The target is the ribosomal silencing factor RsfS from unclassified Candidatus Margulisiibacteriota.

Target sequence: MLKTEELIEIITNEAEALKANEIEVYDVSKQSNIVDYFIICSGTSNVHVESIANRISDKLREVHEKVSLDGTKSSKWIVIDVGPVMVHVMGVEERSKYNLEQIWKNSSIIYH

Starting binder sequence: MSRERRARRLIYRFAVRNKEEFKEEFLGEDADIIDLMLMGAITFKERPEEIENSIDVDGVDLNDPEFQKFVDKFRDELLEEVKKQMEELQ

This is the structural model for those sequences.
Amino acid sequence: MLKTEELIEIITNEAEALKANEIEVYDVSKQSNIVDYFIICSGTSNVHVESIANRISDKLREVHEKVSLDGTKSSKWIVIDVGPVMVHVMGVEERSKYNLEQIWKNSSIIYH
Amino acid sequence: MSRERRARRLIYRFAVRNKEEFKEEFLGEDADIIDLMLMGAITFKERPEEIENSIDVDGVDLNDPEFQKFVDKFRDELLEEVKKQMEELQ
């Protein structure tokens, strides 16, 4: 398994390569009982969201990480579950609607 | 990863995967991720076979009593958060 920093670097580099918007990394390791890190980024279309998520997933599998990828049928929101990290690839509208960053920053639903 | 964290991540992934169905049938358009995870936790408890048809559960036995205790714990936490949110709206 890769170190967490290497994992985050791979994820963010692949998202940047496909021009994902607003790539943010949240260290929640002291607040969360779900993951250590949330990463979130946006795509401009359902196809773009799929492309970003598949690119990240494919690269992580190339370096022998175990990756689970689940998403809505419309591909507006795809979650990649890998080691200490959960990655959200979302359409711009979907991201604004759910406001996950505010929930993670406040830790109201994930603290112990 | 701890078994408790694994249960919470499975519930989270399932909630996202099944968002559209939960909103159409139970929750409406204003449901947030807390509402979705609560519905997910209930489904893990009441209809675990639907989970296995929807997401890869990564070899977890959904009927294992220890796993189900973690589901119960997370469900109770989510329910308490929903109650707090409803009280704040009053």

All structures here, and all judgments of whether a swap strengthens, weakens or preserves binding, are computed rather than measured.

## Variant 1: F74Y

Problem: Suppose someone makes the swap F74Y in the starting binder. Is that an upgrade for binding?

Solution: No, a large predicted downgrade. In helix 4, either ring only grazes target I34, so local contacts do not explain the hydroxyl's cost. Elsewhere, hydrogen bonds to target S32 and S74 disappear. The starting binder remains the working design.

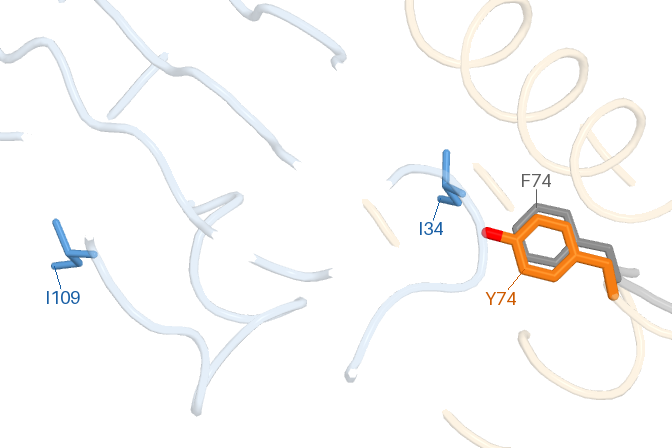
F74Y near target I34 and I109, with the old side chain gray, the new one orange and target residues blue. Here and below, any dashes link polar atoms that lie close in one sampled model; the text counts only contacts that most of the models share.

## Variant 2: E4N, R8G, R13Q

Problem: How does predicted affinity change with E4N, R8G and R13Q in helix 1?

Solution: It falls sharply. Binder G8 gives up arginine's hydrogen bond to target N33, and neutral Q13 replaces salt bridges to target D70 and D81 with a hydrogen bond to D81. Binder N4 meets target H112, and the pose shifts. Losing the arginines plausibly hurts, but no swap is isolated.

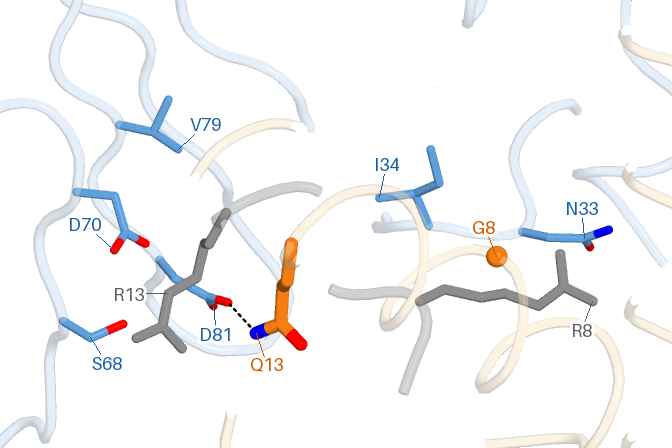
R13Q and R8G with target N33, I34, D70 and D81.

## Variant 3: R6F, R8F, K23M

Problem: Briefly, what do R6F, R8F and K23M do to binding?

Solution: They are predicted to impair it greatly. Along helix 1, position 6 still has no lasting contact, F8 packs against target N33, I34 and I110 but loses the hydrogen bond to N33, and M23 loses one to target Y98. The binder shifts, and the added nonpolar surface apparently fails to compensate.

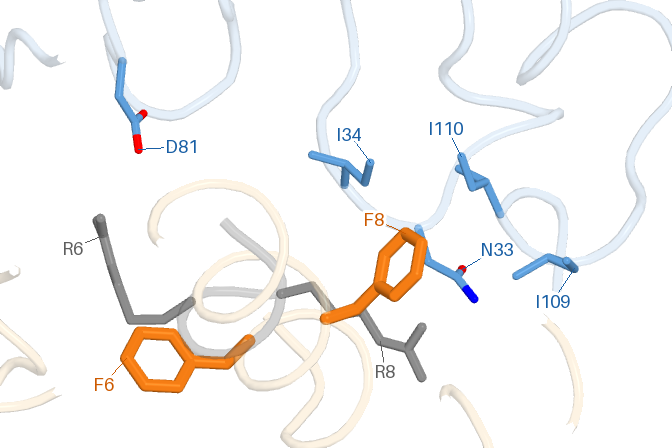
R8F and R6F with target N33, I34 and I110.

## Variant 4: E77S

Problem: My colleague expects E77S to bind more poorly than the working design. Do you agree?

Solution: Yes, predicted binding is much poorer. In helix 4, E77 skims target N33, while the shorter serine makes no lasting contact. Binder R5 also loses its hydrogen bond to the target S32 backbone. These small changes hardly explain the drop.

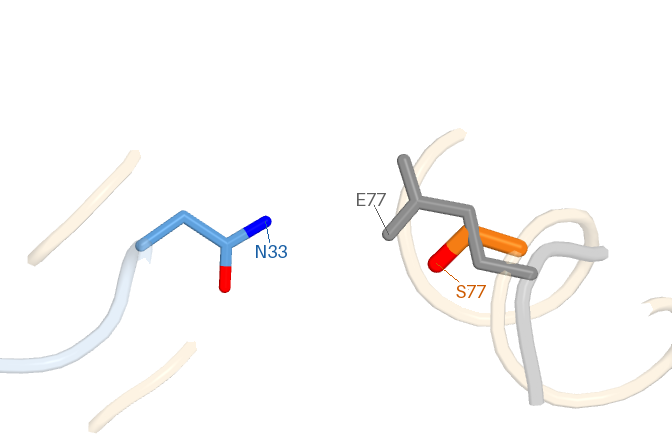
E77S beside target N33.

## Variant 5: D58M

Problem: Would swapping in D58M be an upgrade for binding?

Solution: No, a steep computed downgrade. The binder's loop aspartate lightly touches target K66, and with methionine the binder cannot be placed reliably. A negative charge near that lysine may help.

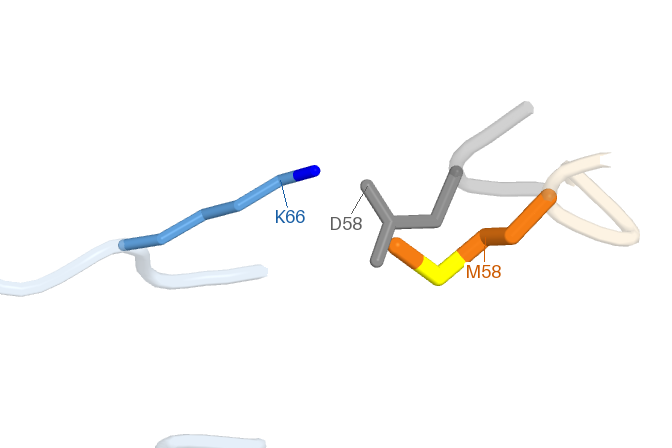
D58M beside target K66.

## Variant 6: E20A

Problem: What happens to predicted affinity with E20A?

Solution: It drops a long way. Alanine cannot make this helix 1 glutamate's hydrogen bond to target S74. Binder R9 also loses its packing with target M86, as does binder I55 with target D70, so the cost may extend beyond that bond.

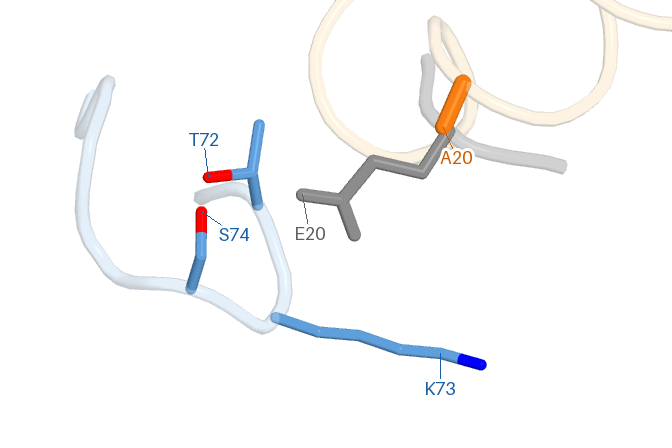
E20A with target T72, K73 and S74.

## Variant 7: R17Y

Problem: In short, how does R17Y affect binding?

Solution: It impairs predicted binding. In helix 1, arginine hydrogen-bonds to the target G71 backbone, which tyrosine merely brushes. A rigid ring may suit this loop less than a flexible donor. Binder E20 also loses its bond to target S74 and sits near the like-charged target E94.

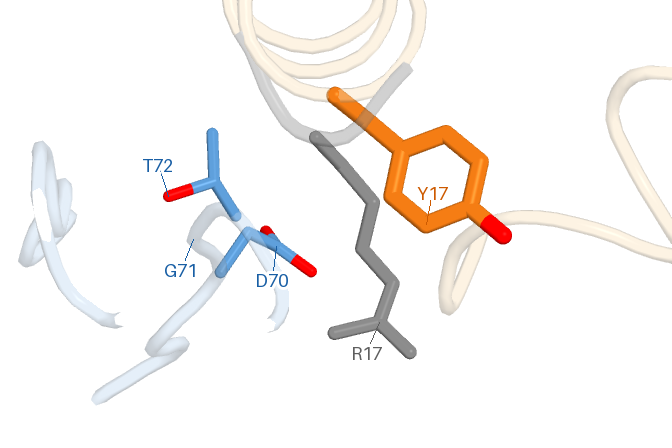
R17Y with target D70, G71 and T72.

## Variant 8: R5N, Y12G, E81L

Problem: Is it true, as my colleague thinks, that R5N, Y12G and E81L together weaken binding?

Solution: Yes, severely, according to the prediction, which finds no reliable placement. Beforehand, binder R5 pairs with target D36, binder Y12 lies against target I34, F38, M86 and H88, and binder E81 meets target I109. Removing a salt bridge and a large packing group is probably costly, though the swaps cannot be separated.

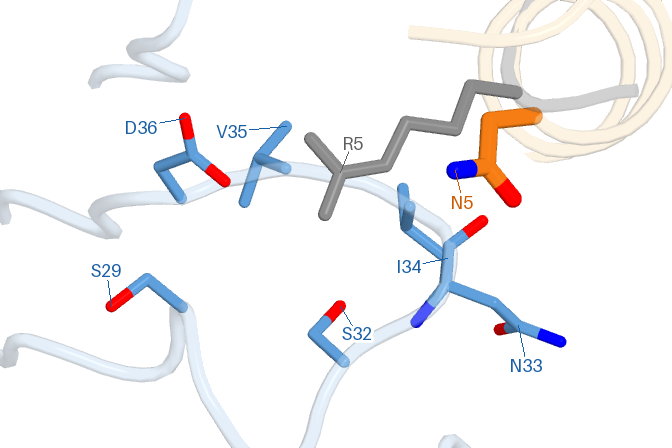
R5N, laid onto the working design's pose, with target S32, I34, V35 and D36.

## Variant 9: R8P, K23R, I55F

Problem: Suppose R8P, K23R and I55F go in together. Is binding upgraded?

Solution: No, a downgrade is predicted. Binder P8 still rests against target N33 and I34 but loses the hydrogen bond, and proline may strain helix 1. Binder R23 packs against target Y98 instead of hydrogen-bonding, while loop residue F55 keeps contact with target D70. Any of the swaps could contribute.

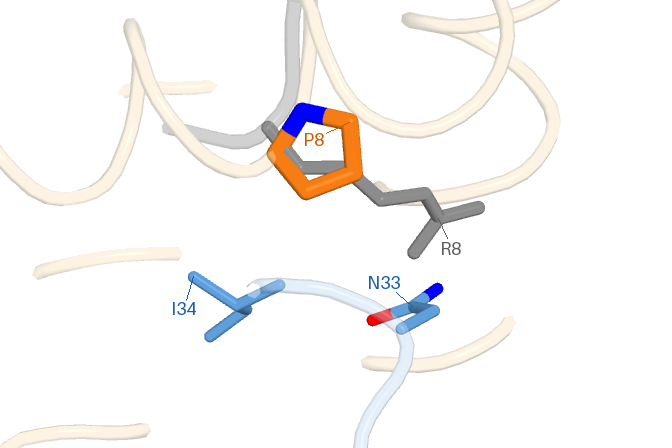
R8P with target N33 and I34.

## Variant 10: Y12L, R17Q, D32N

Problem: How does predicted affinity respond to Y12L, R17Q and D32N?

Solution: It rises, and this becomes the working design. In helix 1, L12 keeps nonpolar contact with target F38 and M86 while giving up tyrosine's hydrogen bond to target H88. Binder Q17 preserves the bond to the target G71 backbone and adds packing against target K73. Loop position 32 still only grazes target Y98. Leucine may fit the hydrophobic patch better, but the credit belongs to the set.

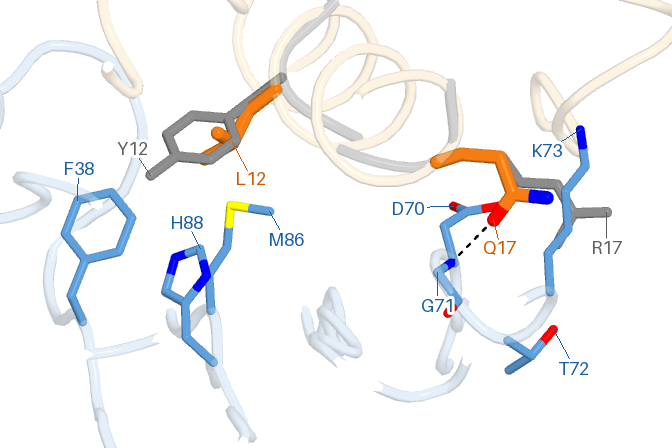
Y12L and R17Q with target F38, G71, K73, M86 and H88.

## Variant 11: L12Y, R13K, V16N

Problem: Briefly, what do L12Y, R13K and V16N mean for binding?

Solution: A large predicted loss, with no dependable pose. In the working design's helix 1, L12 covers target F38 and M86, R13 pairs with target D70 and D81, and V16 sits against target W77 and V79. Polar asparagine may suit that last, nonpolar patch poorly, although it is not tested alone.

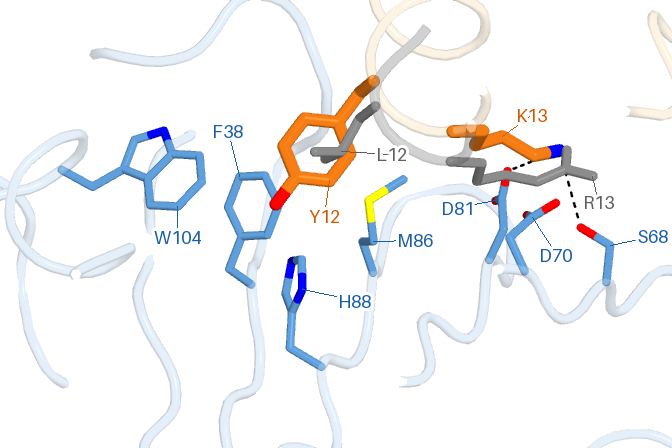
R13K and L12Y with target F38, D70, D81 and M86.

## Variant 12: V57T

Problem: My colleague suspects that V57T binds more poorly than the working design. What is your opinion?

Solution: Predicted binding is comparable. Neither valine nor the similarly shaped threonine holds a target contact from this loop. The swap is not kept.

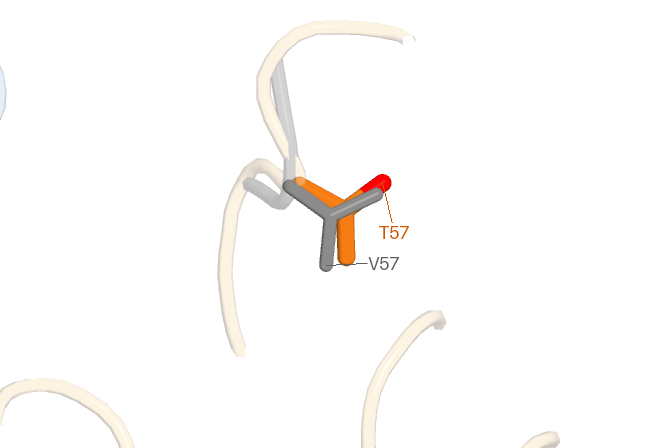
V57T, with no target residue close enough to draw.

## Variant 13: E88K

Problem: If someone swaps in E88K, is that an upgrade?

Solution: No, the prediction is more of a wash. This helix 4 position has no lasting target contact with either charge, which probably explains its tolerance. The working design keeps E88.

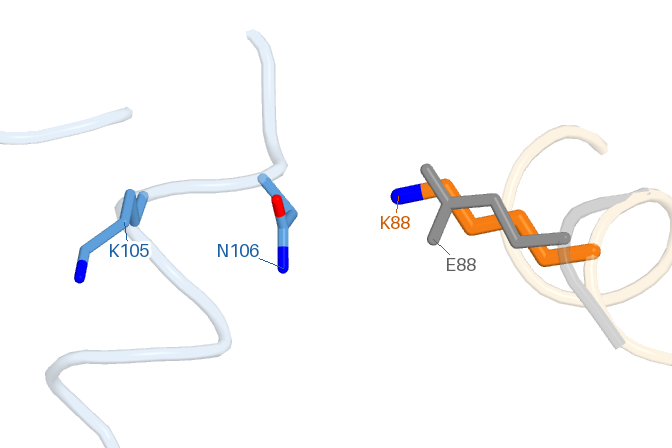
E88K with target K105 and N106.

## Variant 14: K19A

Problem: What change in predicted affinity follows from K19A?

Solution: It rises greatly, and the swap joins the working design. In helix 1, lysine touches target W77 and Y98 and forms a salt bridge with target E94; alanine keeps only the W77 contact. Binder E20 gains a hydrogen bond to target T72, while binder R13 gains contact with target S68 and loses its salt bridge to D81. A small side chain may let the helix settle better, outweighing the lost charge pairs.

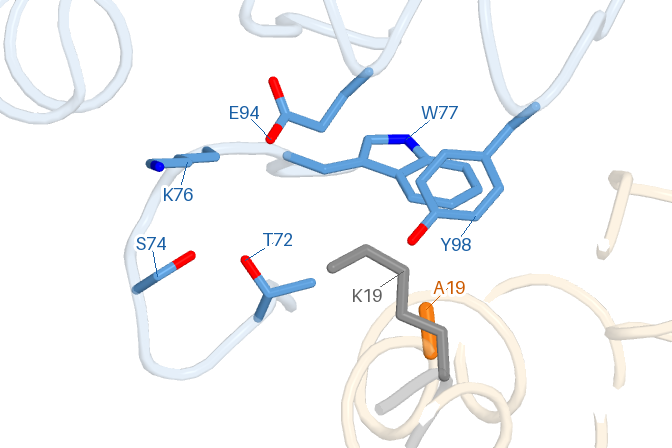
K19A with target T72, W77, E94 and Y98.

## Variant 15: R9K

Problem: What does R9K do to binding?

Solution: It impairs modelled binding. In helix 1, lysine retains the salt bridge to target D81 and packing against target I34, V35 and M86, so local contacts offer little explanation. The cost may be indirect, since binder E20 loses its hold on target T72. R9 stays.

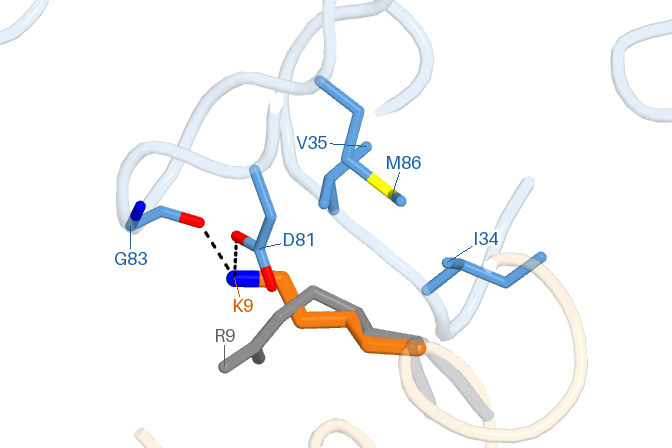
R9K with target I34, V35, D81, G83 and M86.

## Variant 16: R8H, L12F, E81N

Problem: Do R8H, L12F and E81N weaken the working design's binding, as my colleague believes?

Solution: Yes, predicted binding is far weaker. Binder F12 adds target I34 and I103 to leucine's contacts, binder H8 gains a hydrogen bond to the target N33 backbone, and binder N81 loses a faint contact with target N106. Elsewhere, binder E4, R9 and R13 each lose a contact. The larger ring might unseat helix 1, but its effect is not isolated.

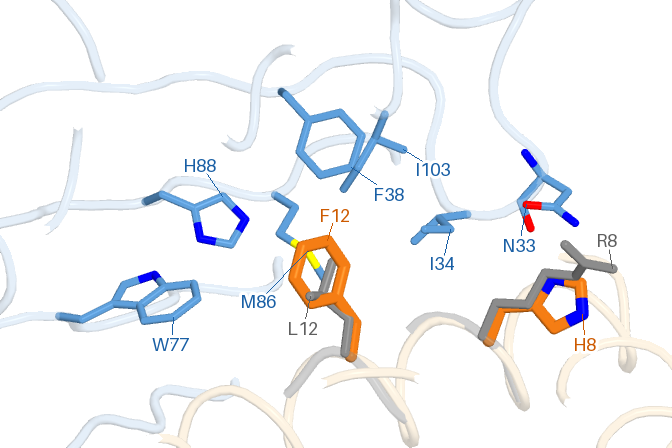
L12F and R8H with target N33, I34, F38, M86 and I103.

## What the target wants

The best design is variant 14, which carries Y12L, R17Q, K19A and D32N and is predicted to bind far better than the start.

Final binder sequence: MSRERRARRLILRFAVQNAEEFKEEFLGEDANIIDLMLMGAITFKERPEEIENSIDVDGVDLNDPEFQKFVDKFRDELLEEVKKQMEELQ

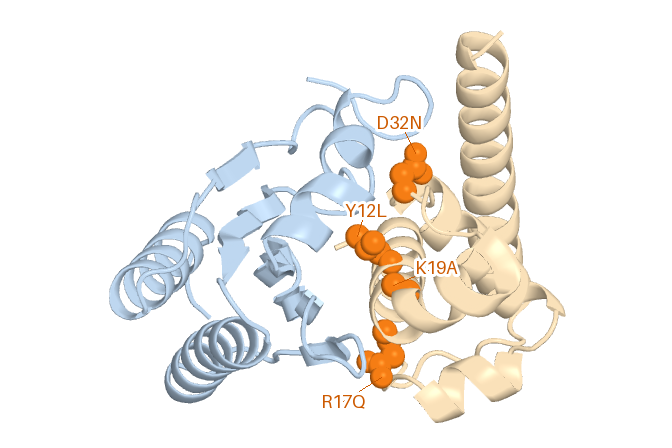
The final complex, with the target pale blue, the binder pale orange and the side chains that differ from the start as orange spheres.

The predictions favor an interface carried by binder helix 1. Arginines at positions 5, 9 and 13 pair with target D36, D81 and D70 respectively, and binder R8 lies against target N33 and I34. At position 9, even lysine falls short.

Modest nonpolar side chains suit the middle of that helix: L12 against target F38, M86 and H88, V16 against target W77 and V79, and A19 against target W77. Only the alanine's benefit is shown in isolation. Binder I33, L36 and M37 in helix 2 extend this packing. Flexible polar residues suit the target's loop, with binder Q17 bonding to target G71 and binder E20 to target T72 and S74.

The predictions disfavor lysine at binder position 19, tyrosine at 17 and alanine at 20. With less certainty, they also argue against replacing the contacting arginines at 5, 8 and 13, or placing glycine or an aromatic ring at 12. Binder D58, F74 and E77 are best retained, since a single swap at each carries a large predicted cost despite only faint starting contacts.